The target was a Trm112p-like protein from Planctomycetota.

Target sequence: MIDPNLVSLLRCPLSGGTLQVAQASMVEKINAAISRGELRDRQDQRITEAIDLGLVTTTGDLIYPIRDGIVCMVVDEAIVLPAKMR

Starting minibinder sequence: SPEEDAAALQKFLDEVRAKGLGLDKSGDLDGAHEVFMKGFQKFKKLMVASAADEAIAQDLWIQLSKLYVSAKKKVKAANQ

A model of the two together, with the target as the first chain:
């Protein structure tokens, strides 16, 4: 669980836009895609580690992973979501 | 005050950075990773309670995120 007060303070480092907590169904789809080797970060590196939660951009094109309570706000590590998952 | 709170966040980040990088320089990659992970957990609590300017606080958060990611990658590489 992530503190909503914390989420309200964070902005996408790339766009400056607000972020939303990804719904559980979206996280499940993302983890299934990770297990199949289908997702990459912004450096085009394959994502190999499942996520616990994520902060998704308003356009749905990027998700900042949350693992073990760590919210990683590094643009290069953001997971790129294909259009079919938005 | 917002200025005092921002300085406190910066000081906390500086202390975490110094400790974690010191461990990295000594070859204790697991220790460095743990310092940054624990520092990150505390920083998020400090940030929520802080009156610091949001842009300043988020910049410090991003700096800490970069330290954490770098340390995690080094531990992963060492375990190959």
């Amino acid at each position: 669980m992530i503190d909503p007060n914390l989420v309200s303070l964070l902005r996408c480092p790339l766009s400056g836009g607000t972020l939303q907590v990804a719904q559980a169904s979206m996280v499940e789809k993302i983890n299934a895609a990770i297990s199949r080797g289908e997702l990459r970060d912004r450096q085009d590196q394959r994502i190999t580690e499942a996520i616990d939660l994520g902060l998704v951009t308003t356009t749905g094109d990027l998700i900042y992973p949350i693992r073990d309570g760590i919210v990683c706000m590094v643009v290069d590590e953001a997971i790129v979501l294909p259009a079919k998952m938005r | 005050s917002p200025e005092e709170d921002a300085a406190a966040l910066q000081k906390f980040l500086d202390e975490v950075r110094a400790k974690g990088l010191g461990l990295d320089k000594s070859g204790d990659l697991d220790g460095a990773h743990e310092v940054f992970m624990k520092g990150f957990q505390k920083f998020k609590k400090l940030m929520v309670a802080s009156a610091a300017d949001e842009a300043i606080a988020q910049d410090l958060w991003i700096q800490l995120s970069k330290l954490y990611v770098s340390a995690k990658k080094k531990v992963k590489a060492a375990n190959q």

No experiment stands behind the structures or binding outcomes described here; all are computed predictions.

In the first trial, the K44Q variant's predicted affinity rose above that of the starting design. Lys44, on the binder's second helix, had rested against target Leu6 and hydrogen-bonded to the backbone of target Gly69. Glutamine kept both contacts and added a hydrogen bond to the backbone of target Val71. An amide can both donate and accept, which probably suited this loop. The variant became the baseline, the design on which further replacements were made.

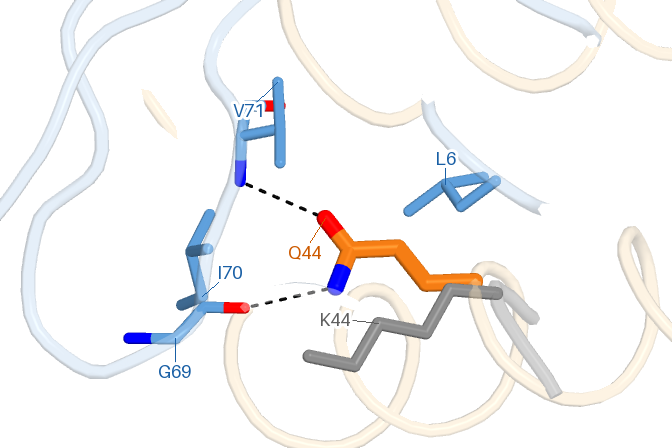
K44Q is shown with the old side chain in gray, the new one in orange, and target Leu6, Gly69, Ile70 and Val71 in blue. Dashes in these pictures mark polar contacts in a single prediction; only those that persist from model to model count as bonds in the text.

With Q44I/V48Y, modelled binding to the target dropped below the baseline. Isoleucine, whose side chain cannot hydrogen-bond, only grazed target Leu6 and Gly69. One turn along, binder Val48 had touched target Asp3, Asn5 and Leu6, whereas tyrosine engaged only Asp3, albeit with a hydrogen bond. Binder Lys66 also lost target Val74. Either replacement could have been responsible, and neither was kept.

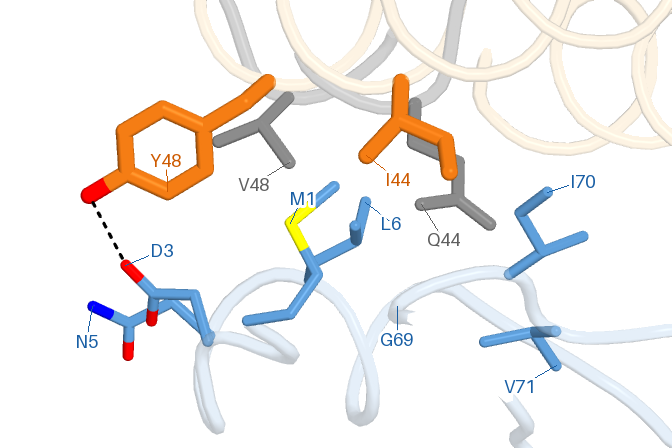
Q44I/V48Y is shown with target residues including Asp3, Leu6, Gly69 and Val71.

Computed binding by the Q44V/E54L variant trailed that of the baseline. Valine still lay against target Leu6 but gave up glutamine's bonds to the target backbone. On the binder's third helix, Leu54 met target Leu9 just as Glu54 had. The missing hydrogen bonds were the likelier cause, although the trial did not separate the replacements.

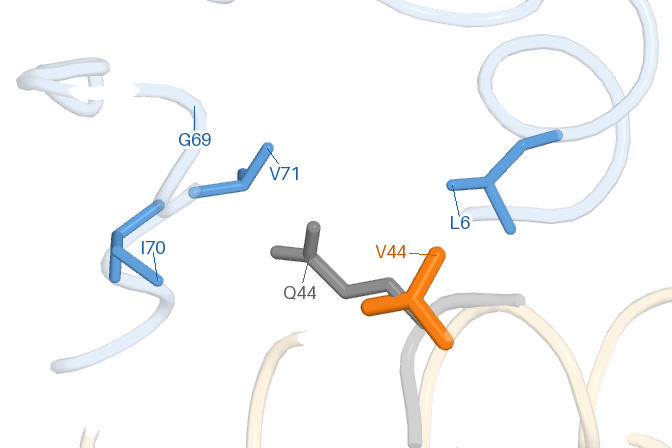
Q44V is shown beside target Leu6, Gly69, Ile70 and Val71.

The V48F variant looked like a worse binder than the baseline in the predictions. Phenylalanine retained target Asp3 but lost Asn5 and Leu6. Binder Gln44, Met47 and Trp61 also parted from target Leu6, Leu9 and Met73, respectively. Such scattered losses suggested that the ring was too bulky to let the binder settle against the target's N-terminal helix.

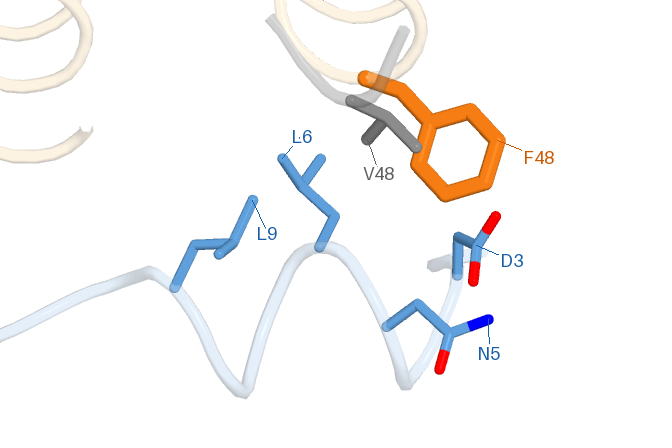
V48F is shown with target Asp3, Asn5, Leu6 and Leu9.

The K76R variant, built from the baseline, was predicted to be neither stronger nor weaker. Lys76, near the end of the binder's third helix, had formed a salt bridge with target Glu49. Arginine preserved it and added some packing there, while binder Lys66 lost target Val74. Either positive side chain seemed to serve, and lysine stayed.

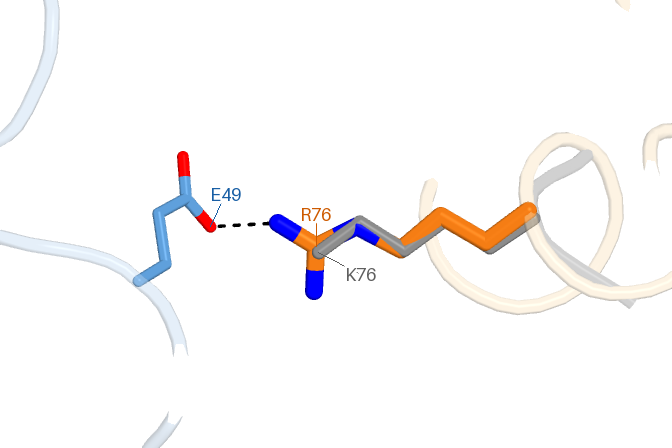
K76R is shown next to target Glu49.

The Y68I/K76R variant's expected affinity sank below the baseline. Arginine again paired with target Glu49, and Ile68 on the binder's third helix touched target Ile70 as tyrosine had. On the second helix, however, binder Phe40 lost target Val71, binder Gln41 lost target Ile70, and binder Gln44 lost its bond to target Gly69. Because K76R alone had been neutral, suspicion fell on Y68I; the larger ring may have helped seat the target loop against both helices.

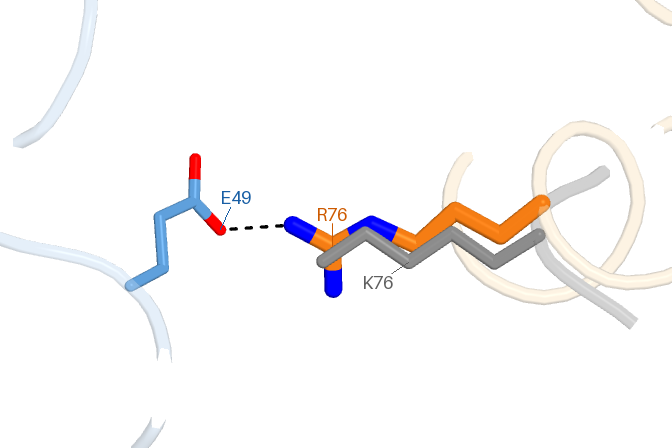
The K76R replacement is shown with target Glu49.

Given E54M/K72Q, predicted binding fell relative to the baseline. Methionine kept position 54 against target Leu9. Lys72, on the binder's third helix, had bridged to target Glu49 while lying near the like charge of target Arg67; glutamine made no lasting contact. Binder Gln44 also lost its bonds to the target backbone, and binder Met47 moved from target Leu9 to Leu6. Losing the salt bridge plausibly outweighed any relief from repulsion, though neither replacement was tested alone.

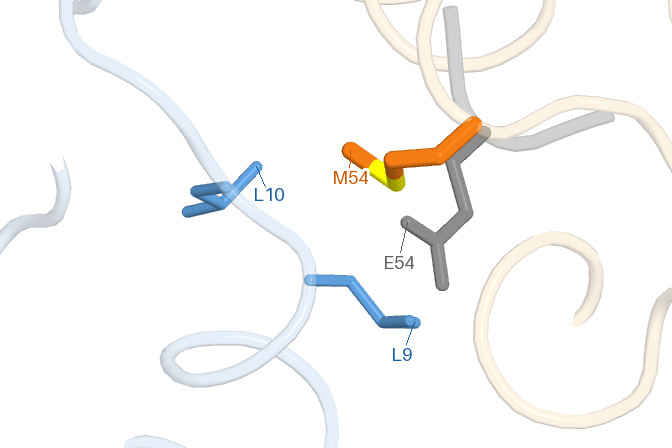
E54M is shown beside target Leu9 and Leu10.

Modelled binding by the Q63E variant resembled that of the baseline. Neither glutamine nor glutamate at this third-helix position made a persistent contact with the target, so the new charge presumably had little to act on. The replacement was set aside.

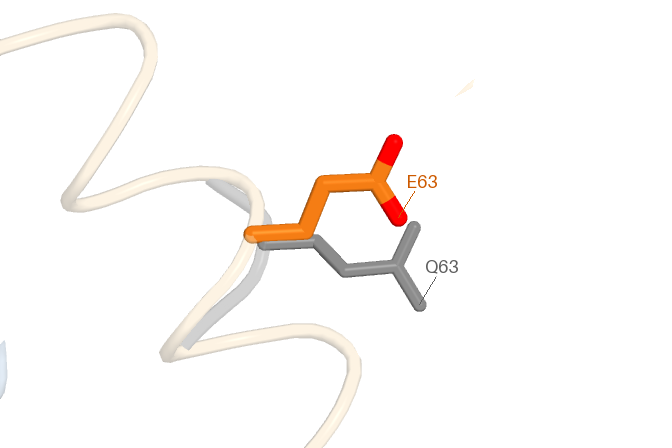
Q63E is shown with no target residue near enough to draw.

The Q58D/V69D variant looked, by prediction, like a far worse binder than the baseline. On the third helix, binder Gln58 had lain against target Leu10 and Arg11 and bonded to the latter's backbone, while binder Val69 had touched target Glu77. The variant could not be placed reliably on the target, so its contacts were unknown. Repulsion between binder Asp69 and target Glu77, together with shorter reach at position 58, was a possible explanation.

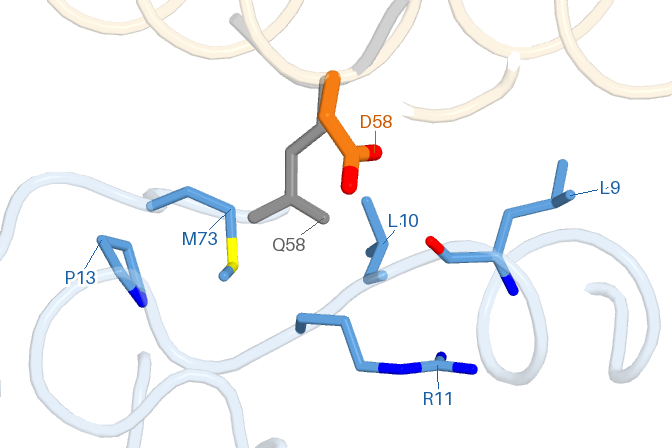
Q58D is shown with target Leu9, Leu10, Arg11, Pro13 and Met73.

The Q41K/S65E variant was made from the same baseline and was computed to be the weaker binder. Lysine kept the contact with target Ile70 and added a bond to the backbone of target Asp68. Where Ser65 on the binder's third helix had only brushed the target, glutamate packed along target Cys72, Met73 and Val74, bonding to the backbone of the last two. Meanwhile binder Gln58, Ile62 and Lys66 lost their packing against target Arg11, Pro13 and Val74, respectively. Those losses, or the cost of stripping water from charged groups, may have outweighed the new bonds.

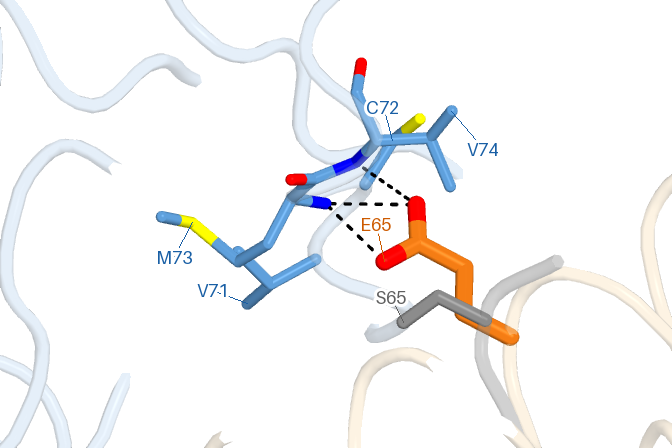
S65E is shown alongside target Val71, Cys72, Met73 and Val74.

The E54P/W61F variant's predicted affinity rose far above the baseline. Proline gave up steady contact with target Leu9, while phenylalanine touched target Leu10, Val71 and Met73, as tryptophan had. Binder Lys76 gained a hydrogen bond to target Thr48. These contacts did not explain so large a gain. Proline may have steadied the start of the third helix, or the smaller ring may have fitted the hydrophobic patch better, but neither could be credited separately. Both were carried into the new baseline.

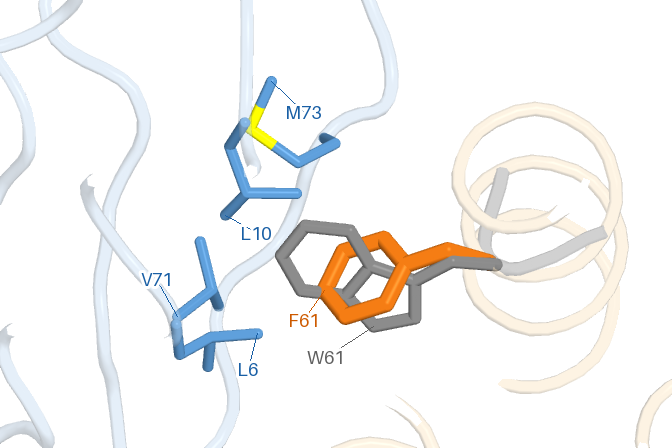
W61F is shown among target Leu6, Leu10, Val71 and Met73.

With Q58D alone, computed binding dropped below this new baseline. Aspartate kept the bond to the backbone of target Arg11 but no longer lay against target Leu10. Other contacts shifted both ways: binder Met47, for example, gained target Leu10, while binder Gln41 and Lys76 lost their bonds to target Asp68 and Thr48. A short, charged side chain was probably a poor neighbour for the leucine, and glutamine stayed.

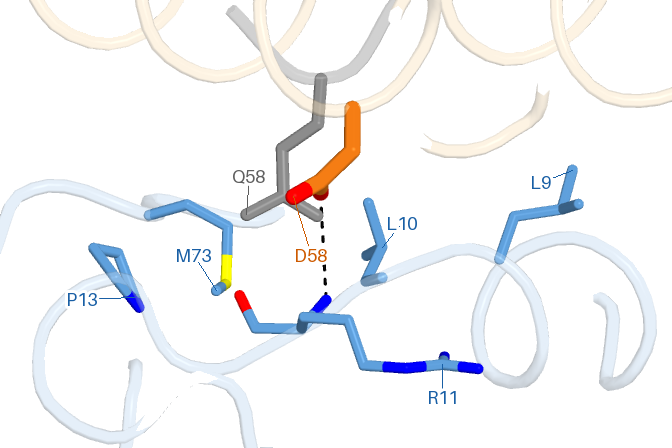
Q58D is shown near target Leu9, Leu10, Arg11, Pro13 and Met73.

Predicted binding by the F40A variant surpassed that of the baseline. Phe40, on the binder's second helix, had touched target Ile70 and Val71; alanine reached only Ile70. Binder Ile62 gained target Met73, binder Met47 traded target Leu9 for Leu6, and binder Phe61 lost target Leu10. The contacts offered no clear reason for the gain, though removing the ring may have eased crowding against the target loop. F40A joined the baseline.

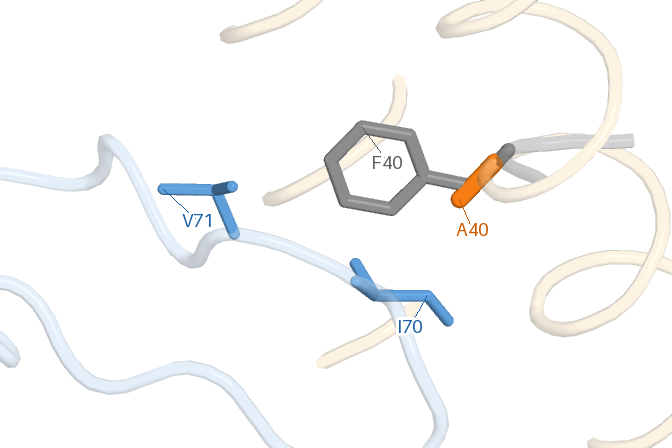
F40A is shown with target Ile70 and Val71.

The F61Y variant looked like neither a better nor a worse binder than the baseline when modelled. Tyrosine kept the ring against target Val71 and Met73 and added a hydrogen bond to the Val71 backbone. That bond may only have repaid the cost of taking a hydroxyl out of water. Phenylalanine was retained.

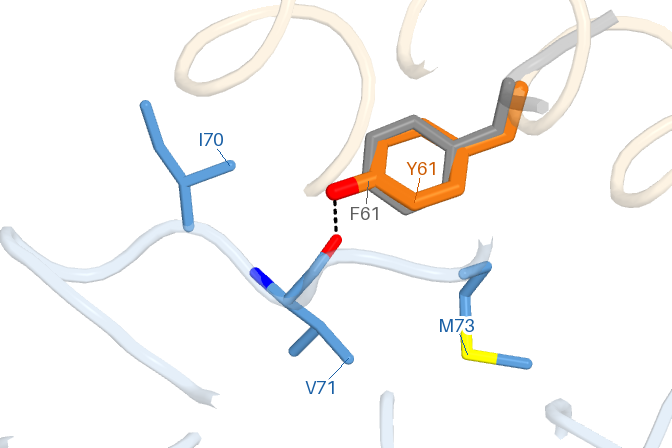
F61Y is shown beside target Ile70, Val71 and Met73.

The G20A variant, derived from the baseline, was expected to bind neither more nor less tightly. The position lay in the binder's first helix, where neither residue held a contact with the target. Alanine generally favors helices more than glycine does, but no benefit showed here, and it was not adopted.

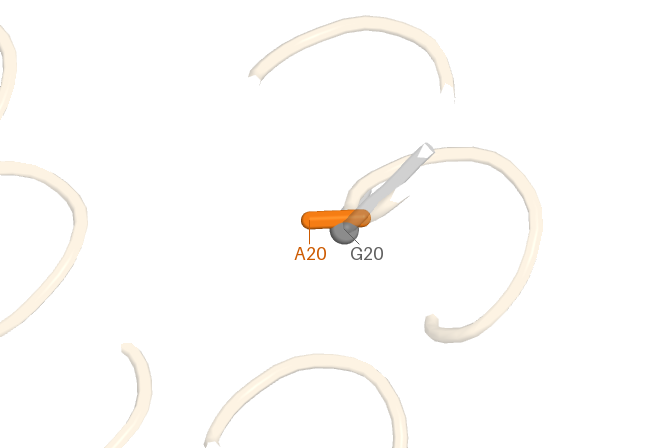
G20A is shown without any target residue close enough to appear.

The V48Q/Q58S variant's modelled affinity sank below the baseline. At position 48, glutamine kept target Leu6 but exchanged target Asn5 for Asp3. At position 58, serine preserved the bond to the backbone of target Arg11 and lost target Leu10, as aspartate had. Binder Met47 gained target Leu9 and Leu10, and binder Ser65 bonded to target Met73, which binder Ile62 no longer touched. The result fitted a need for length at position 58, though V48Q could also have contributed.

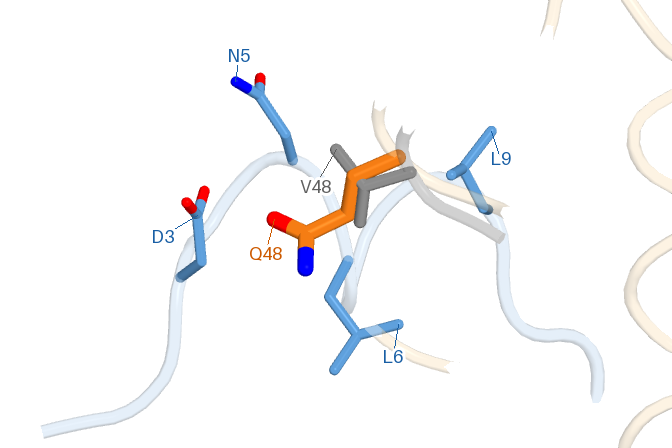
V48Q is shown with target Asp3, Asn5, Leu6 and Leu9.

Given V48I, predicted binding stayed level with the baseline. Isoleucine kept valine's contacts with target Asn5 and Leu6 and also reached target Asp3. The site apparently tolerated a slightly larger branched side chain without rewarding it, so valine remained.

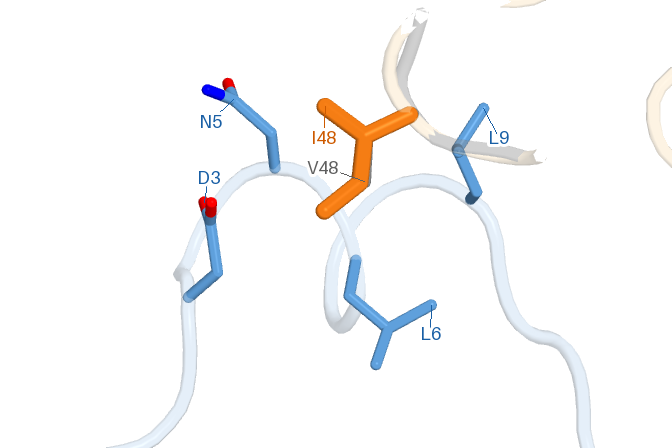
V48I is shown next to target Asp3, Asn5, Leu6 and Leu9.

The best design overall carried F40A/K44Q/E54P/W61F. It was predicted to bind far better than the starting design, and its interface was modelled with confidence.

Final sequence: SPEEDAAALQKFLDEVRAKGLGLDKSGDLDGAHEVFMKGAQKFQKLMVASAADPAIAQDLFIQLSKLYVSAKKKVKAANQ

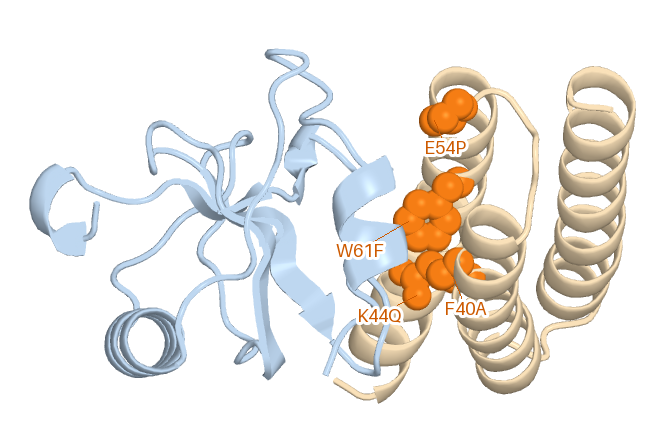
The whole final complex is shown with the target in pale blue, the binder in pale orange, and side chains that differ from the start as orange spheres.

The predictions favored a binder whose second and third helices held the target's Asp68 to Val74 loop and its N-terminal leucines. Along the loop, they preferred glutamine at binder position 44 to bond to the backbone, a small residue at 40, and tyrosine over isoleucine at 68. Phenylalanine and tyrosine served about equally at binder position 61, against target Val71 and Met73, though the gain over tryptophan was seen only together with proline at 54. Near the target's N-terminus, they favored valine or isoleucine at binder position 48, and glutamine at 58, long enough to reach target Leu10. Binder Lys72 and Lys73 supplied positive partners for target Glu49 and Glu77.

The clearest things to avoid were an aromatic ring at binder position 48 and aspartate at 58. Paired replacements also cautioned, less directly, against branched hydrophobic residues at 44, acidic residues at 65 or 69, and loss of the positive charge at 72.